# Fitting a nanobody to ribosomal protein bL17

How can one binding surface suit both exposed hydrocarbon and positive charge? That is the problem posed by the bacterial large ribosomal subunit protein bL17, where aromatic and aliphatic side chains lie among arginines and lysines, across helices and a neighboring sheet. The binder here is a nanobody of 123 residues.

Target sequence: MEHHKKFRKFGRTADYRKAFVWNLTRSLLLHGRIKTTATRAKEIRSFAEKMITRAKRDTLANRRLMLEKFDAKTVKKLFSEIAPLYKERPGGYTRILKWGNRKNDAAAVSIIELVK

Starting nanobody: QVQLVESGGGLAKPGGSLRLSCVATGTIAELIEMGWYRQAPGKDRELVAEILNARYAKYADSVKGRFTISRDDAKNAVYLQMSDLKSEDTAVYYCNIEGLVLEGGIAELQSYWGQGTRVTVSS

Backbone model:
């Protein structure tokens, strides 16, 4: 049965891994909460907090930098809606909650979410 | 409920071409990664090609230069253009789509598989 576990993936470059993490980080910024493995949640947290910290300074240069990574809608939301919520907070913009283990491979599952 | 519908398999002669298609039904909030796998009789399933986006496609060495993977996110589809087919390409081909699906307001990364489409290459 092909649903039991993932088969071997090709070797991944640093650029590929960055692009993958950016896709998931974009999804966190857009949806506010995502559910994934605990390992991936920690990777997403590192990227998301760096992006939010930078976006607290709403300058043309910083908007241009984020547009290299994300689409225009995501960048607009990051600067106009998300970053202002954390203006007085030096960090800790995300929270990871344990959700249990997946049945098929027992991987630890977590929810990562933006903190109020 | 997301289901994958594969098509395009069949019989080909050596040197021929086939184009496999895989379309997801249902709603996927964001497509992350797609791929094609194959399983020859009596062998383990192996990765053939995977694609994250237009710049990040990877191929098994045995198919490089002959197969091309592509995706159409508007149609929730992934394709495999197979050219210069060889007898060793005979296998059941399975598509895989990984995407974020909203369940109870939470986006969860899910992995979906097709039922397989058979490709036979014989003289």
């Amino acid at each position: 049965m092909e649903h039991h576990k993932k088969f071997r993936k090709f070797g991944r470059t640093a650029d590929y891994r960055k692009a993958f993490v950016w896709n998931l980080t974009r999804s966190l910024l857009l949806h506010g909460r995502i559910k994934t493995t605990a390992t991936r949640a920690k990777e997403i947290r590192s990227f998301a907090e760096k992006m939010i910290t930078r976006a607290k300074r709403d300058t043309l240069a910083n908007r241009r930098l984020m547009l290299e990574k994300f689409d225009a809608k995501t960048v607009k939301k990051l600067f106009s809606e998300i970053a202002p919520l954390y203006k007085e907070r030096p960090g800790g913009y995300t929270r990871i909650l344990k959700w249990g283990n997946r049945k098929n491979d027992a991987a630890a599952v977590s929810i990562i979410e933006l903190v109020k | 409920q997301v289901q994958l519908v594969e098509s395009g398999g069949g019989l080909a002669k050596p040197g021929g071409s086939l184009r496999l298609s895989c379309v997801a039904t249902g709603t996927i909030a964001e497509l992350i990664e797609m791929g094609w796998y194959r399983q020859a009789p009596g062998k383990d399933r192996e990765l053939v090609a995977e694609i994250l986006n237009a710049r990040y496609a990877k191929y098994a060495d045995s198919v490089k230069g002959r197969f091309t993977i592509s995706r159409d996110d508007a149609k929730n589809a992934v394709y495999l253009q197979m050219s210069d087919l060889k007898s060793e390409d005979t296998a059941v081909y399975y598509c895989n789509i990984e995407g974020l699906v909203l369940e109870g307001g939470i986006a969860e990364l899910q992995s979906y598989w097709g039922q397989g489409t058979r490709v036979t290459v014989s003289s």

All structures and binding effects below are model predictions, not experimental findings. Residues are numbered sequentially along each chain, without an antibody numbering scheme.

At the start, the nanobody's CDR1 and CDR2 loops lie against the target's helices around Y16, F20 and R26, while CDR3 forms backbone hydrogen bonds with the strand at target K35. Each candidate mutates the nanobody and is compared with the incumbent, the best design so far. Mutations carry forward only when a candidate replaces the incumbent.

## 1. L100T/E108Y/L109W

What does L100T/E108Y/L109W do in CDR3? It is predicted to weaken binding and is dropped. Originally, nanobody L100 grazes target S27, E108 forms a salt bridge with target K35, and L109 hydrogen-bonds to that lysine's backbone. The candidate has no reliable pose, so its contacts are unknown. Losing the charge pair or crowding the strand with large rings could be responsible.

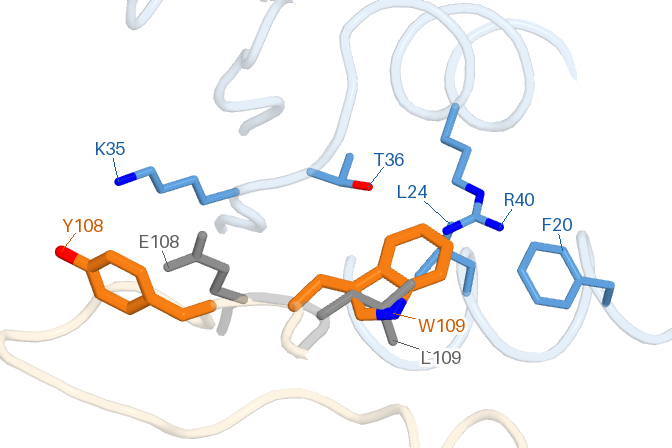
L109W and E108Y beside target F20, L24, K35, T36 and R40, with old side chains gray, new ones orange and target residues blue. Dashes in these pictures mark polar contacts in a single prediction; the text counts only contacts that most of the models share.

## 2. L52M/I106L

How does L52M/I106L fare? The predicted effect is neutral, so the incumbent stays. In CDR2, methionine covers target Y16, A19 and F20 as leucine does. In CDR3, L106 keeps target R33 and K35 and adds I111. Elsewhere, a salt bridge to target R40 appears and one to R12 disappears. Both mutated positions seem to tolerate a similar hydrophobic side chain.

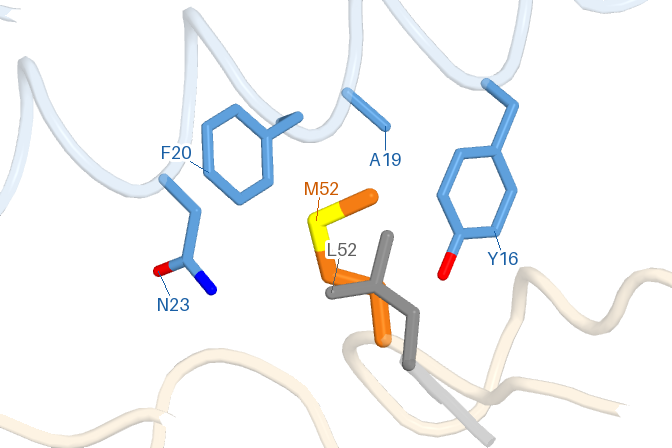
L52M near target Y16, A19, F20 and N23.

## 3. E33L/A107P/E108D

What follows from E33L/A107P/E108D? The candidate is more likely to bind, by the model, and becomes the incumbent. In CDR1, position 33 trades a salt bridge to target R12 and a hydrogen bond to Y16 for packing on F20. In CDR3, P107 keeps the backbone bond to target K35, while D108 pairs with both K35 and R102.

The pose also shifts: framework contacts with target F7 and K9 disappear, and nanobody E98 pairs with target R40. Covering the phenylalanine and stiffening the loop with proline may both help, but their contributions cannot be separated.

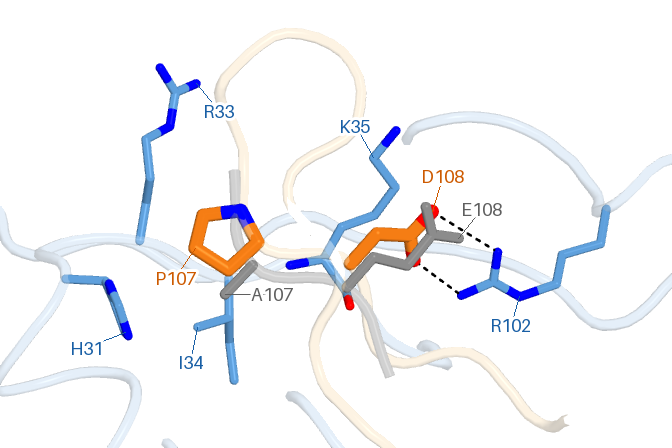
A107P and E108D near target H31, R33, I34, K35 and R102.

## 4. L52I/E98W

What is the effect of L52I/E98W? It is predicted to strengthen binding, and both mutations carry forward. Nanobody I52 packs on the same target Y16, A19 and F20 as leucine. In CDR3, W98 gives up the salt bridge with target R40 and only brushes that arginine. These contacts do not explain the gain.

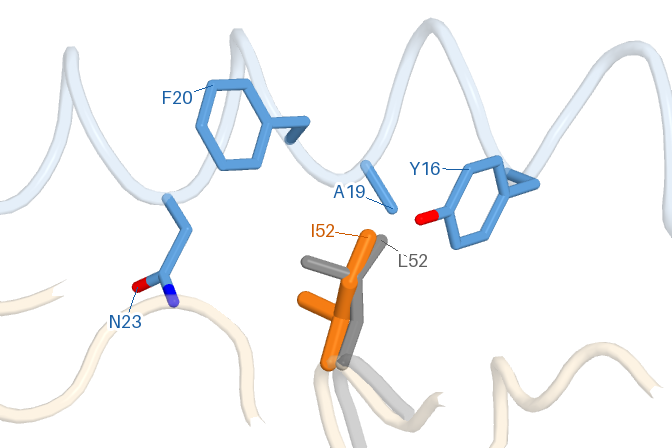
L52I near target Y16, A19, F20 and N23.

## 5. I32R/G105A

Where does I32R/G105A leave the design? The predicted effect is negative, and the incumbent remains. In CDR1, I32 packs on target F20, N23 and L24. Arginine retains only L24 of these and lies against target R26, bringing positive charges together as the pose shifts. Repulsion and lost hydrophobic cover are plausible causes. Position 105 has no lasting target contact, though replacing its glycine could affect CDR3's shape.

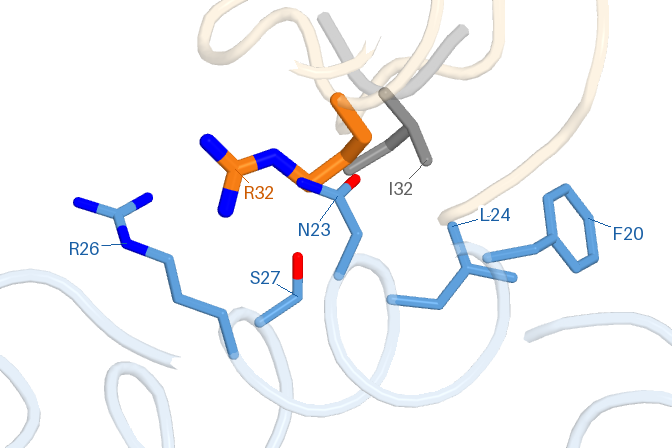
I32R near target F20, N23, L24, R26 and S27.

## 6. L102W

What does L102W do on its own? It makes the nanobody more likely to bind, by the model, and is kept. This CDR3 leucine has no steady partner, whereas tryptophan packs on target H31. The broad indole probably supplies the reach and surface that leucine lacks, enough to outweigh the loss of nanobody I106's contact with target K35.

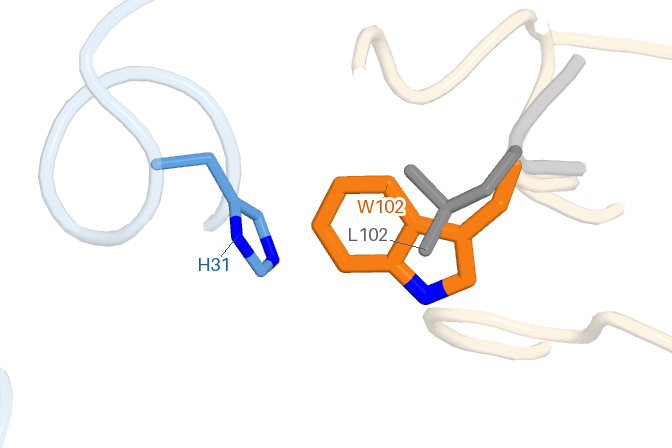
L102W near target H31.

## 7. E30D/L100F

How does E30D/L100F compare? The predicted effect is positive, giving a new incumbent. In CDR1, D30 keeps the salt bridge to target R26 and the hydrogen bond to S27, and now also bonds to H31. In CDR3, F100 extends leucine's packing on target I34 to L24 and S27. The shorter acid may fit this polar cluster better while the ring fills space between helix and strand, though neither is tested alone.

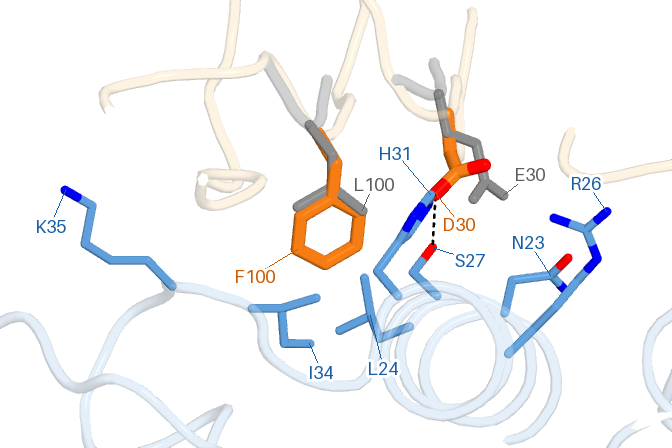
E30D and L100F near target L24, R26, S27, H31 and I34.

## 8. F100M/W102L

What happens with F100M/W102L? The pair is predicted to weaken binding and is set aside. Nanobody M100 still touches target S27 and I34 but loses L24, and L102 no longer reaches target H31. Nanobody D30 also loses its bond to that histidine. New hydrogen bonds elsewhere apparently fail to compensate. This agrees with tryptophan's isolated benefit, but leaves methionine's own effect uncertain.

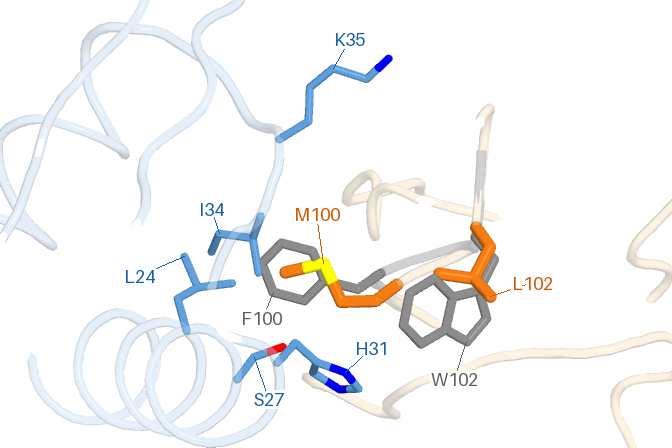
F100M and W102L near target L24, S27, H31, I34 and K35.

## 9. L33V/Y56H/A57I

What comes of L33V/Y56H/A57I? Predicted binding is about unchanged, and the incumbent stays. Nanobody V33 keeps target F20 but loses Y16. In CDR2, H56 keeps target Y16 and A19 while losing tyrosine's contacts with D15 and W22. Position 57 merely grazes target Y16 either way. The lost contacts may be dispensable as long as the central helical patch stays covered.

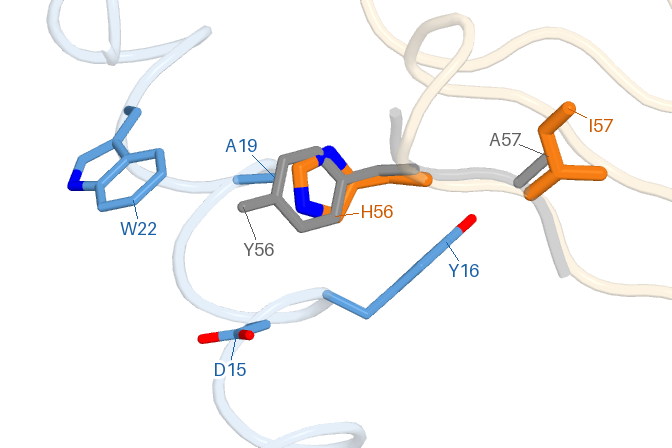
Y56H and A57I near target D15, Y16, A19 and W22.

## 10. A29P/Y56F

How does the design respond to A29P/Y56F? It is far less likely to bind, by the model, and both mutations are discarded. In CDR1, position 29 loses a faint contact with target H31, and neighboring D30 loses its hydrogen bonds to target S27 and H31. Nanobody F56 keeps target D15, Y16 and A19 but loses W22. Proline restricts the backbone and may displace D30, although the mutations are not separated here.

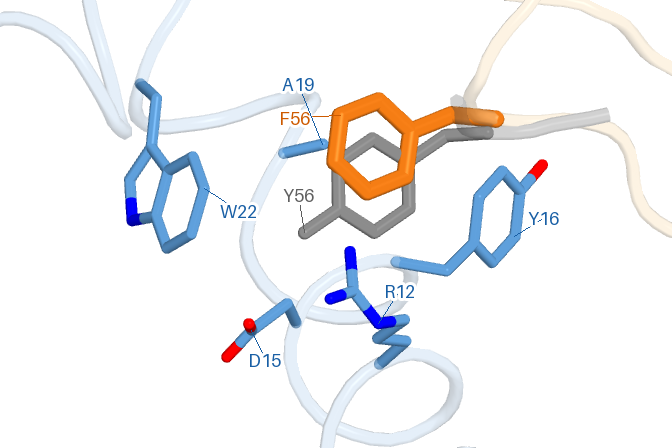
Y56F near target R12, D15, Y16, A19 and W22.

## 11. L109D

What does L109D change? Its predicted effect is neutral, so leucine stays. Leucine packs on target L24, T36 and R40. Aspartate loses L24, but hydrogen-bonds to T36 and forms salt bridges with R40 and R102. The backbone bond to target K35 survives, and nanobody W98 now packs on target F20 and L24. The new interactions may just repay the lost packing and the cost of stripping water from a charge.

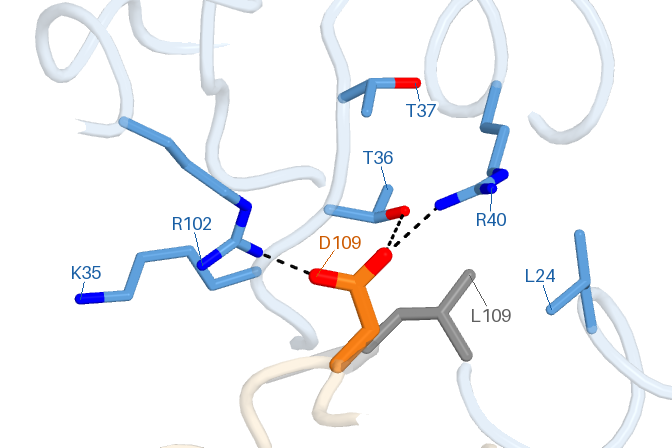
L109D near target L24, K35, T36, R40 and R102.

## 12. Y56N/P107L

What is the result of Y56N/P107L? The predicted effect is negative, and neither mutation is kept. Of tyrosine's target partners, N56 retains only A19. Nanobody L107 keeps target H31 and the backbone bond to K35 but loses I34, while W102 comes away from H31. Uncovering target Y16 and loosening CDR3 could each contribute.

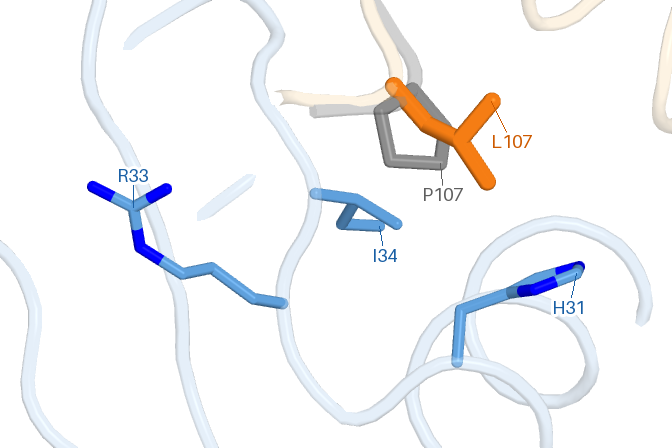
P107L near target H31, R33 and I34.

## 13. I32N/L33W/L109Y

How does I32N/L33W/L109Y turn out? It is predicted to weaken binding greatly, leaving the incumbent in place. Nanobody N32 touches target N23 but abandons F20 and L24. W33 also loses target F20 and scarcely reaches Y16, and nanobody E50 loses its hydrogen bond to that tyrosine. Y109 preserves leucine's contacts. Suspicion therefore falls on CDR1, where a polar residue and a bulky ring seem poorly suited to covering the hydrophobic patch.

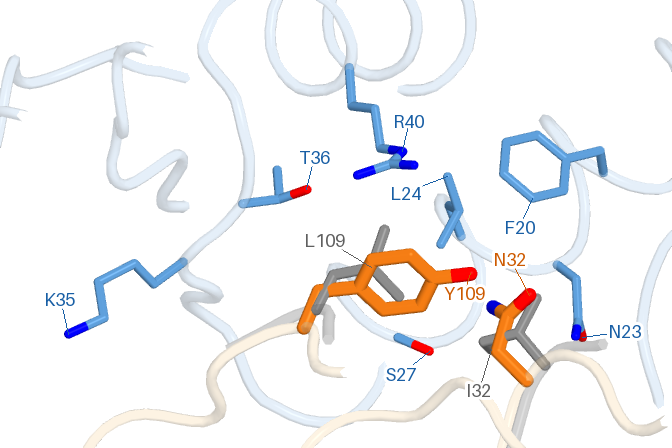
L109Y and I32N near target F20, N23, L24, K35, T36 and R40.

## 14. L33M/Y56F

What about L33M/Y56F? The candidate is about as likely to bind, by the model, so the incumbent holds. Nanobody M33 preserves packing on target Y16 and F20, and F56 keeps all of tyrosine's partners, including W22. The hydroxyl appears unnecessary, which points toward A29P as the likelier cause of candidate 10's large predicted loss.

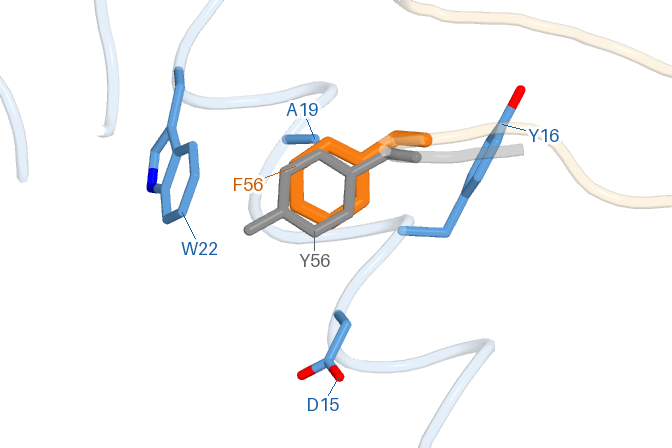
Y56F near target D15, Y16, A19 and W22.

## 15. D108E

What does D108E do? Predicted binding scarcely changes, and aspartate is retained. In the incumbent, D108 packs on target K35 and pairs with R102. The longer glutamate pairs with K35 instead, and nanobody L109 loses its backbone bond to R102. With basic partners on both sides, either acid seems able to find one.

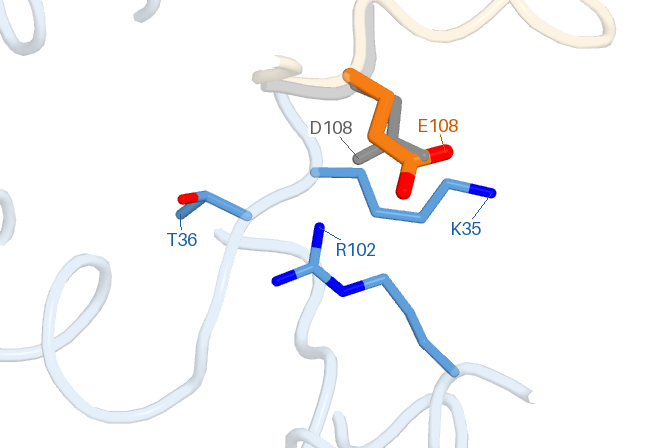
D108E near target K35, T36 and R102.

## 16. D30T/Y56H/W98E

How does D30T/Y56H/W98E perform? It is less likely to bind, by the model, and is dropped. Nanobody T30 keeps the hydrogen bond to target S27 but loses the R26 salt bridge and the H31 bond. H56 again loses target D15 and W22, while E98 replaces packing on target R40 with a salt bridge. Since candidate 9 tolerates H56, losing the acid at 30 or the ring at 98 is the likelier explanation.

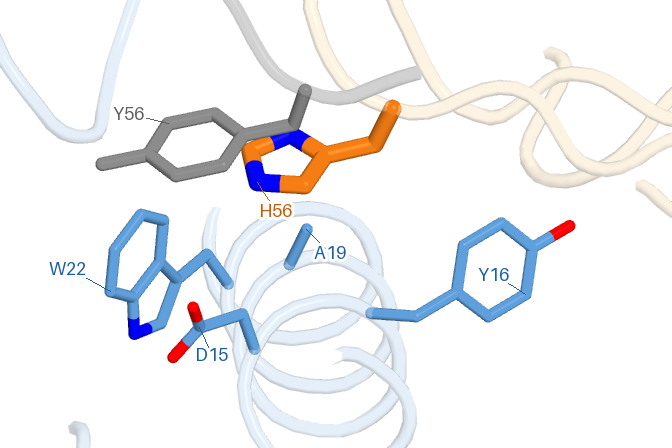
Y56H near target D15, Y16, A19 and W22.

## 17. I52F/E103D

What follows from I52F/E103D? The pair is predicted to weaken binding, so the incumbent stands. Nanobody F52 keeps target Y16, A19 and F20, but nearby Y56 loses target D15, Y16 and A19. In CDR3, D103 gains a salt bridge to target K35, where glutamate has no stable contact. The phenyl ring may crowd out its neighbor at a cost that the new charge pair cannot cover.

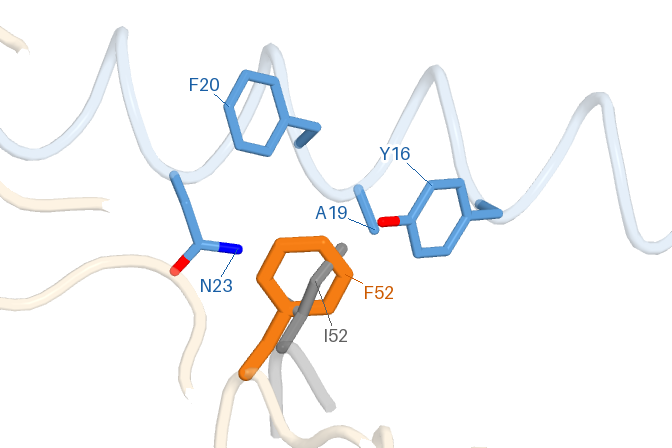
I52F near target Y16, A19, F20 and N23.

## 18. E103V

What is the effect of E103V? The predicted effect is neutral, and the mutation is not kept. Neither glutamate nor valine makes a persistent target contact, which probably explains why removing this charge matters so little.

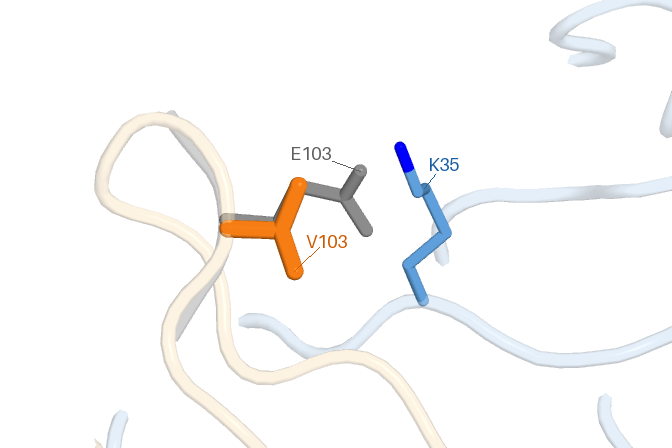
E103V near target K35.

## What the target wants

The best design is candidate 7, carrying E30D/E33L/L52I/E98W/L100F/L102W/A107P/E108D. By the model, it is far more likely to bind than the starting nanobody, and its interface is predicted with confidence.

Final nanobody: QVQLVESGGGLAKPGGSLRLSCVATGTIADLILMGWYRQAPGKDRELVAEIINARYAKYADSVKGRFTISRDDAKNAVYLQMSDLKSEDTAVYYCNIWGFVWEGGIPDLQSYWGQGTRVTVSS

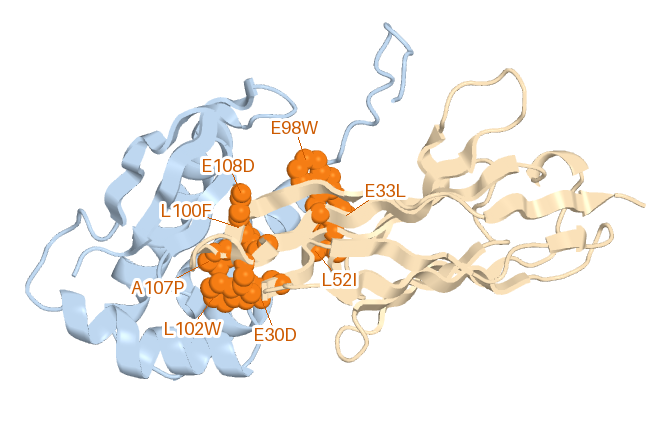
The final complex, with the target pale blue, the nanobody pale orange and side chains that differ from the start as orange spheres.

The predictions favor medium-sized aliphatic side chains at nanobody positions 32, 33 and 52, covering the target's helical patch of Y16, A19, F20 and L24, with a ring at 56 alongside. Aspartate at 30 suits target R26, S27 and H31.

In CDR3, they favor tryptophan at 102 against target H31, the only gain traced to a single mutation. Phenylalanine at 100 against target L24 and I34, and tryptophan at 98 beside R40, are supported only in combinations. Nanobody P107 and L109 hold the target's K35 strand through backbone hydrogen bonds, helped by packing from I106 and either acid at 108. Position 109 accepts leucine or aspartate.

The predictions argue against proline at 29, charged or polar residues at 32, bulky rings at 33 or 52, and asparagine at 56 together with leucine at 107, though all were tested in combinations. Even on this basic surface, an added salt bridge does not reliably improve predicted binding, so the hydrophobic cover is worth protecting first.